A binder for this site has to cover nonpolar side chains on a short helix while accommodating the polar and charged groups of the loops around it. The target is a thioredoxin-like fold domain-containing protein from Bursaphelenchus, and the starting binder is a helical minibinder of 78 residues. All structures and binding outcomes described here are computed, and none has been measured.

Target sequence: MAELLKGAPLFRNNPDGPAQAATSDQLNKKVVCLFFGAKEAGKELNDKLKAFYDKTASQGFEVVYVSHDNNESEMKEFLKTHPKWLFIKYGDHRAISLLQRYQLKAIPSLILVQRGGTPLVGDALNDIYYNKDPHTLFDKWRKATTE

Starting binder sequence: SRAREQRVMLILTLFFKFLLARAEEENKPLTEEELREAVRRFADEVGMDEEEKRIMFRLFEENKEEFFRKQEEVLRAQ

A model of the two together, with the target as the first chain:
Amino acid sequence: MAELLKGAPLFRNNPDGPAQAATSDQLNKKVVCLFFGAKEAGKELNDKLKAFYDKTASQGFEVVYVSHDNNESEMKEFLKTHPKWLFIKYGDHRAISLLQRYQLKAIPSLILVQRGGTPLVGDALNDIYYNKDPHTLFDKWRKATTE
Amino acid sequence: SRAREQRVMLILTLFFKFLLARAEEENKPLTEEELREAVRRFADEVGMDEEEKRIMFRLFEENKEEFFRKQEEVLRAQ
């Protein structure tokens, strides 16, 4: 994760004001998901991920939004209804190089990653869709990410 | 394969979105030659193999007119 996003232009979303610049250090010792999404893609996944984040963020869950929105204004408007997720600056080349790295073929996509960028076990998207207990799911993810 | 084509199309689509956003910010349209070179350089930078590049350029040819239509639309709003 640190090398994957080292030097990346990251921001912390703020639904109540301006987003603030952030660094990949805020991901240290966190369970991290990359969320490849857009305003017009996957409302159900988006709602479920928001609910999961709200219950698990204090335990160390982080989302990094990787925008497929049509422009920066659409991304910003979309994120105003979202928690204080991290996001990559709109237009940054990493948004696309990550698609290639993880061989993604569709949005929305959710990738649970280690610090070094290696994707972790399983189908995080299905985990979110079918989870019955967010704290049990988070503990599963935390165990997988801390080795 | 179909999955590979879907991924390359997803990448091209997002790259076009970023180029359109940049053209709007700079109020500077890309020519077809400039767009083609941007796509070529980008395919190299993200590490596409030769089959992926072949797919990329086929999809580029199939979709370049949509790019230019959208480019005209975003620049007209300037």

The target helix presents A95, I96, L99 and Q100, flanked by loops carrying H68, N70, Y90, G91 and Q103 through I107. The binder meets this surface mainly with its first helix, through Q6, R7, L10, I11, L14, F15, K17 and F18. F42 and V46 reach in from its second helix, and E52 from its third. Each variant is built on the current lead, initially the starting binder, and compared with it.

## Variant 1: position 18

The F18->T form of the binder is predicted to grip the target far less tightly. F18 lies against target Y90, G91, A95 and I96, whereas the short, branched threonine only grazes I96. Binder L10 also loses H68, L99 and I107, suggesting that removing the ring disturbs the seating of the whole helix. The edit is dropped.

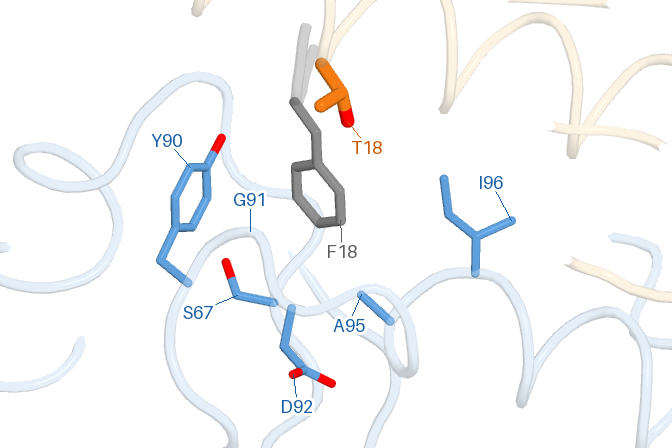
Close-up of F18->T near target Y90, G91, A95 and I96, with the old side chain in gray, the new one in orange and target residues in blue. These views use one predicted model apiece and draw its polar contacts as dashes; the text goes by what most predictions agree on, which may be fewer bonds.

## Variant 2: positions 14 and 17

When L14->A/K17->E is introduced, the modelled complex is much weaker. In the lead, L14 covers target H68, A95 and I96, and K17 hydrogen-bonds to N70 and the H68 backbone. The variant cannot be placed reliably on the target. Lost nonpolar bulk and a reversed charge are both plausible causes, which this pair cannot separate. Neither edit is kept.

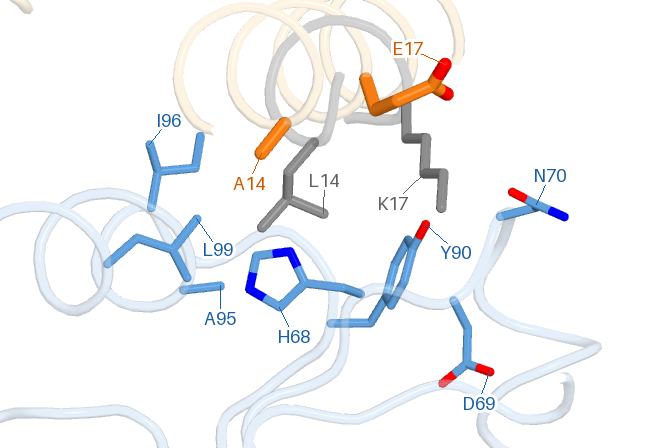
Close-up of L14->A/K17->E with target H68, N70, A95 and I96.

## Variant 3: position 76

In silico, the R76->A variant's affinity improves over the current lead. Position 76 lies on the binder's third helix, and neither arginine nor alanine makes a persistent contact with the target there. The contacts therefore do not explain the gain. R76->A is carried forward in the new lead.

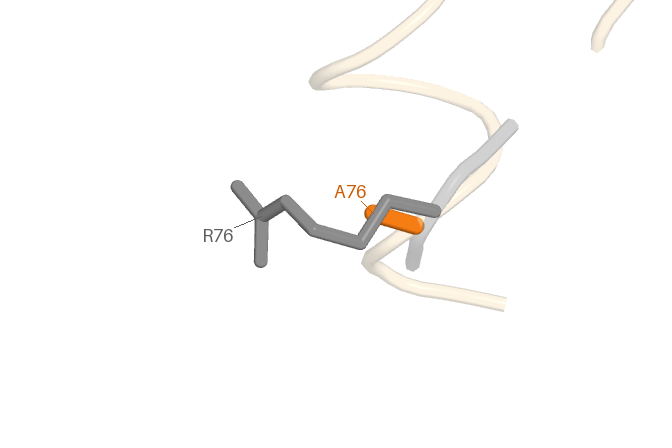
Close-up of R76->A, with no target residue near enough to be drawn.

## Variant 4: position 17

The K17->R form is expected to hold the target far less tightly. In the current lead, K17 donates a hydrogen bond to the backbone of target H68 and rests against N70. Arginine preserves both interactions and adds a hydrogen bond to N70, so the contacts do not account for the loss. Its broad guanidinium group may suit this loop less well than lysine's compact amine. K17 stays.

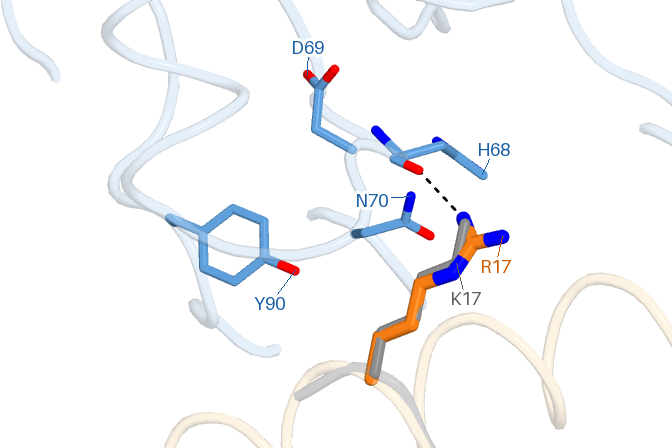
Close-up of K17->R beside target H68, D69 and N70.

## Variant 5: positions 14 and 18

With L14->A/F18->Y, the computed complex is weaker. Of the target residues that L14 and F18 cover, A14 retains only I96 and Y18 only G91. Binder L10 gains L104 but loses H68 and I107, and R7 no longer hydrogen-bonds to Q100. Nonpolar coverage thins along the helix, although the loss cannot be assigned to either edit from this variant. Both are discarded.

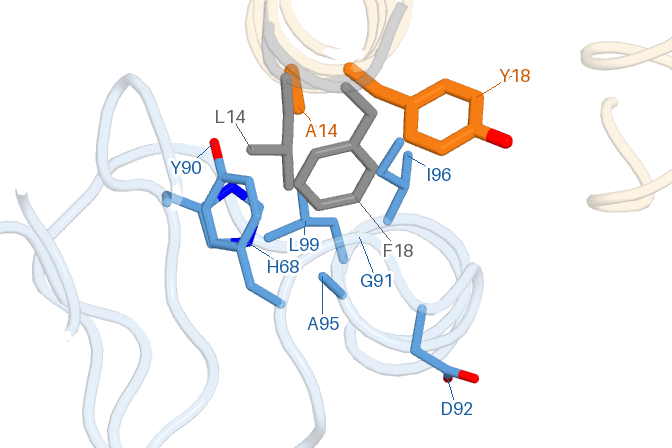
Close-up of L14->A/F18->Y with target H68, Y90, G91, A95 and I96.

## Variant 6: position 21

The predicted affinity of the A21->D variant falls far below that of the current lead. A21, on the first helix, brushes target Y90, while the aspartate finds no lasting partner. K17 gains a hydrogen bond to the N70 backbone, but binder L10, I11 and L14 lose target H68, L99 and A95, respectively. An uncompensated carboxylate near acidic target residues such as E72 may shift the helix. The lead is unchanged.

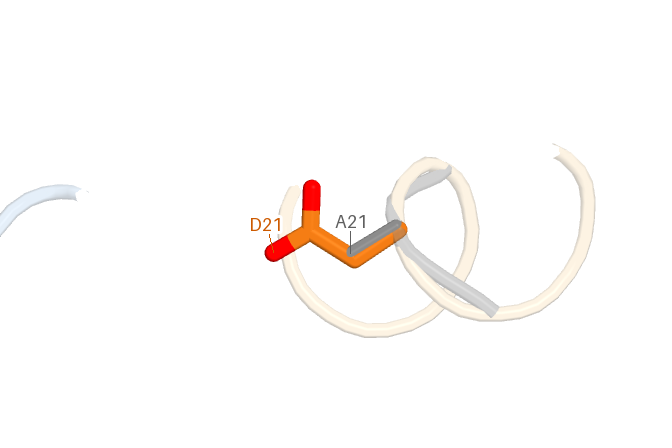
Close-up of A21->D, with the old binder laid onto the new pose and no target residue close enough to be drawn.

## Variant 7: position 17

The K17->A binder is predicted to grip much less tightly. Alanine lacks both the amine that bonds to the backbone of target H68 and the long side chain that lies against N70, and no dependable binding pose emerges. This single edit suggests that the lysine helps fix the helix against that loop. It is not adopted.

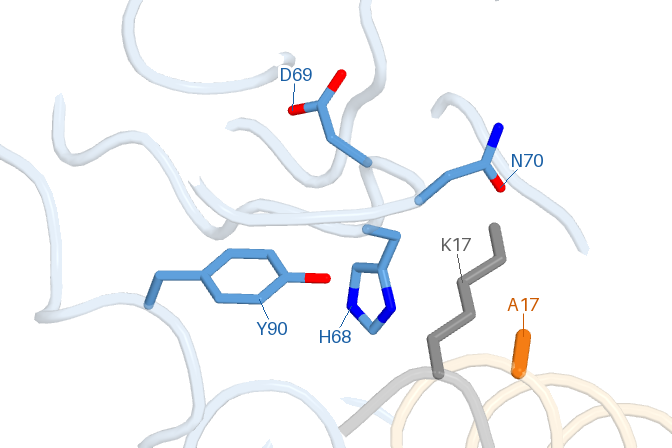
Close-up of K17->A next to target H68, D69 and N70.

## Variant 8: position 18

When F18->Y is introduced alone, the modelled complex is far weaker. Tyrosine keeps target G91 but gives up Y90, A95 and I96. Binder L10 loses H68, L99 and I107, as it does with threonine at position 18, while K17 gains a hydrogen bond to N70. The added hydroxyl probably prevents the ring from settling where phenylalanine sits. The contacts leave unclear why the penalty is milder alongside L14->A in variant 5. F18 is retained.

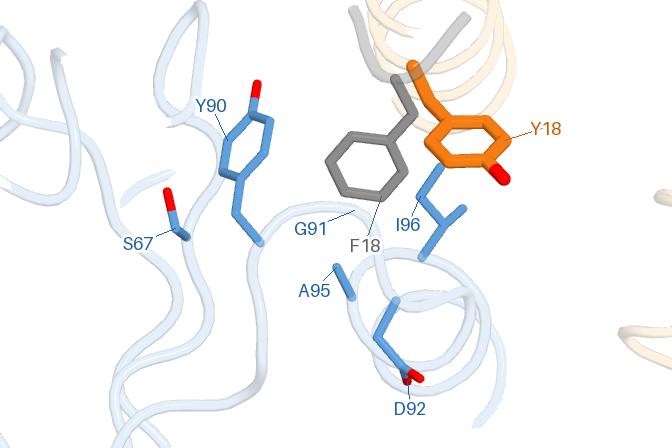
Close-up of F18->Y with target Y90, G91, A95 and I96.

## Variant 9: position 17

In silico, affinity declines sharply for the K17->F variant. Phenylalanine offers bulk but cannot replace the lysine's hydrogen bond to the backbone of target H68, and the binder's placement becomes uncertain. Together with the alanine and arginine results, this suggests that the loop needs both a hydrogen-bond donor and a slender side chain. The lead keeps K17.

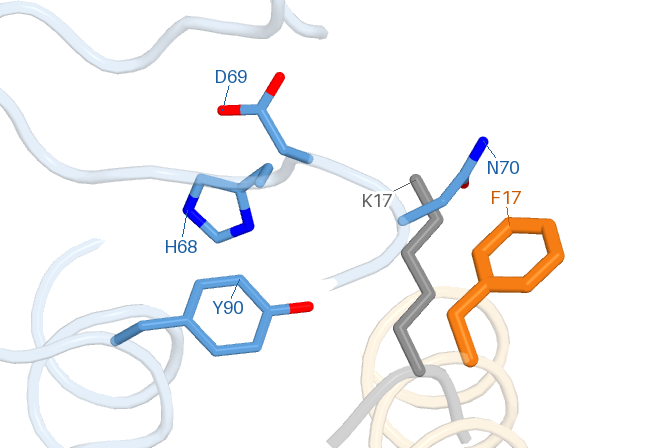
Close-up of K17->F alongside target H68, D69 and N70.

## Variant 10: position 10

The L10->M form is computed to hold the target less tightly. L10 sits among target H68, L99, K105, A106 and I107, and methionine loses H68 and I107 from this set. Target K105 trades binder Q6 and R7 for A3, while R7 gains L99 and K17 bonds to N70. Branched leucine appears to fill this hollow better than a linear side chain of similar hydrophobicity. The edit is set aside.

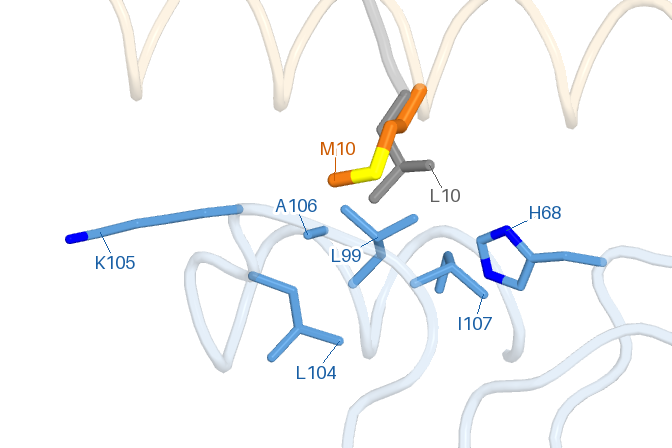
Close-up of L10->M among target H68, L99, K105, A106 and I107.

## Variant 11: positions 10 and 48

Introducing L10->D/M48->S makes the predicted complex much weaker, and the variant has no trustworthy pose. Aspartate would place a charge in the largely nonpolar hollow that L10 fills, whereas M48, in a binder loop, only skims target Q100. Burying a carboxylate is the likelier cause, but the edits are not separated and M48 could also support the binder's fold. Neither is carried forward.

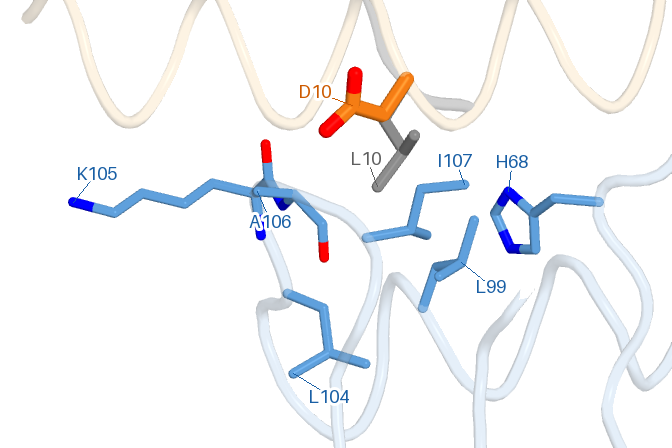
Close-up of L10->D near target H68, L99 and I107, with the variant laid onto the earlier design's pose.

## Variant 12: position 21

The A21->V variant's computed affinity declines relative to the current lead. Valine makes contact with target N71, where alanine only lightly touches Y90. The new contact does not explain the decline, though valine's lower helix propensity or its poor match to a polar neighbour could contribute. The edit is dropped.

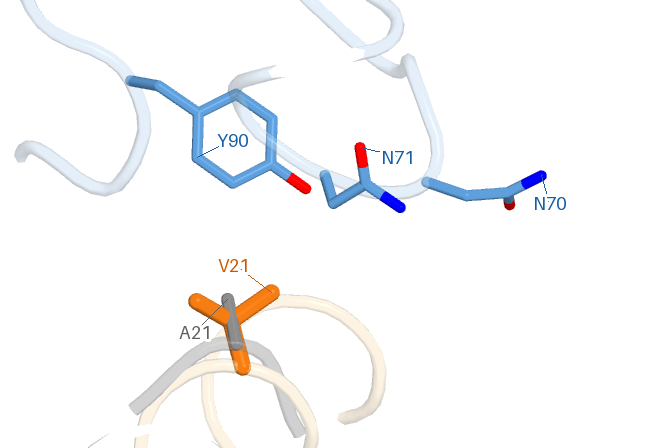
Close-up of A21->V with target N70, N71 and Y90.

## Variant 13: positions 21 and 25

The A21->D/E25->K form is predicted to grip the target more tightly. D21 now lies against target N71 and Y90 and hydrogen-bonds to the backbone of E72, despite being close to that residue's negative charge. E25 has no stable target partner, but K25, one helical turn beyond D21, forms a salt bridge with E72.

Since A21->D alone is strongly unfavorable on the same lead, E25->K accounts for the reversal, probably by offsetting the repulsion between carboxylates. Whether K25 needs D21 is untested. Both edits enter the new lead.

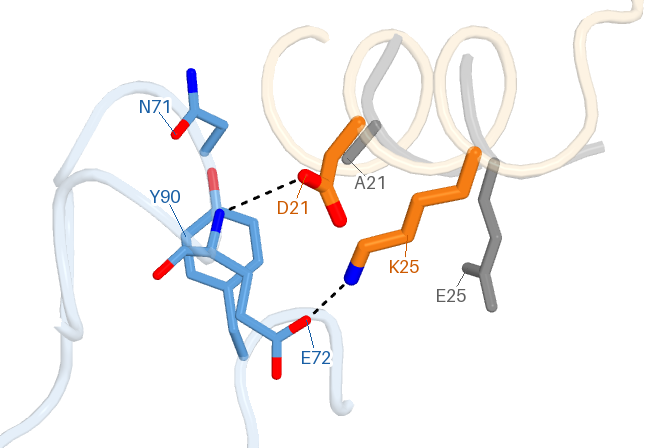
Close-up of A21->D/E25->K with target N71, E72 and Y90.

## Variant 14: positions 7 and 15

When R7->Q/F15->Y is introduced, the modelled complex is about as tight as before. R7 hydrogen-bonds to target Q100 and Q103 and extends along L104 and K105, whereas glutamine merely contacts Q103. Y15 keeps the I96 contact of F15. Binder E52 loses its hydrogen bond to Q100, but the V46 backbone gains one and L10 picks up L104, which may compensate. The lead stays as it is.

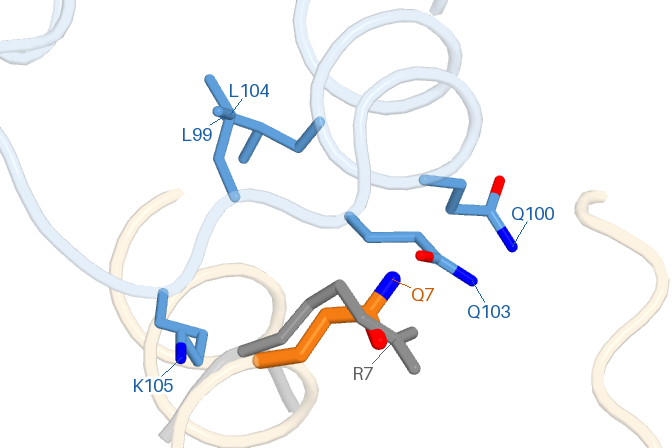
Close-up of R7->Q with target Q100, Q103, L104 and K105.

## Variant 15: position 3

In silico, the A3->N variant's affinity is on par with the current lead. Near the start of the first helix, A3 only grazes target K105, while asparagine rests against it and forms a hydrogen bond. At this edge of the interface, the bond probably gains little over bonds to water. The edit is not kept.

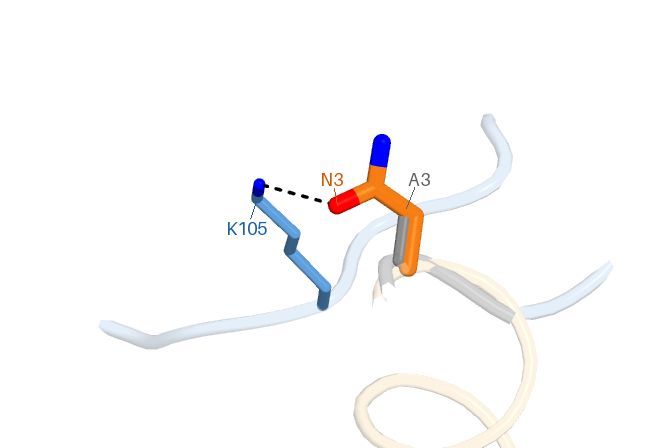
Close-up of A3->N beside target K105.

## Variant 16: position 42

The F42->A binder is expected to grip the target more tightly. F42, on the second helix, touches target I96, and alanine gives up that contact. However, binder V46 gains contacts with I96 and S97, and R7 settles against Q100. Removing the ring may let the second helix approach more closely. F42->A is carried forward.

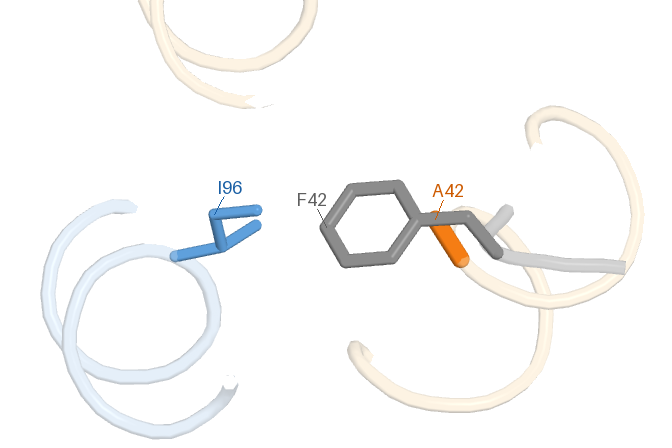
Close-up of F42->A with target I96.

## The resulting design

The best design overall carries A21->D/E25->K/F42->A/R76->A. Its predicted binding is far better than that of the starting binder, and its interface is modelled with confidence.

Final binder sequence: SRAREQRVMLILTLFFKFLLDRAEKENKPLTEEELREAVRRAADEVGMDEEEKRIMFRLFEENKEEFFRKQEEVLAAQ

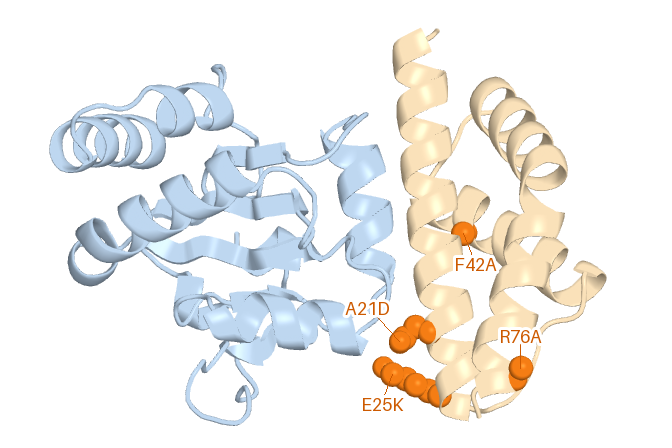
The whole final complex, with the target in pale blue, the binder in pale orange and side chains that differ from the start as orange spheres.

## What the target wants

The predictions favor a helix that lays a closely fitted nonpolar face over target A95, I96 and L99. Binder position 10 prefers leucine, which reaches both H68 and I107, and position 18 prefers phenylalanine against Y90 and G91. I11, L14 and F15 complete this face, although none is tested alone. At position 17, lysine bonded to the H68 backbone outperforms every replacement tried.

At the periphery, the predictions favor D21 paired with K25 opposite target E72, and a small residue at position 42, with V46 covering I96 and S97. Positions 3, 7 and 15 appear more tolerant, and the benefit of A76 remains unexplained.

The changes to avoid are an uncompensated aspartate or a valine at position 21, probably a buried charge at position 10, and even conservative substitutions at positions 10, 17 and 18. An added hydrogen bond or contact does not by itself improve predicted binding at this site.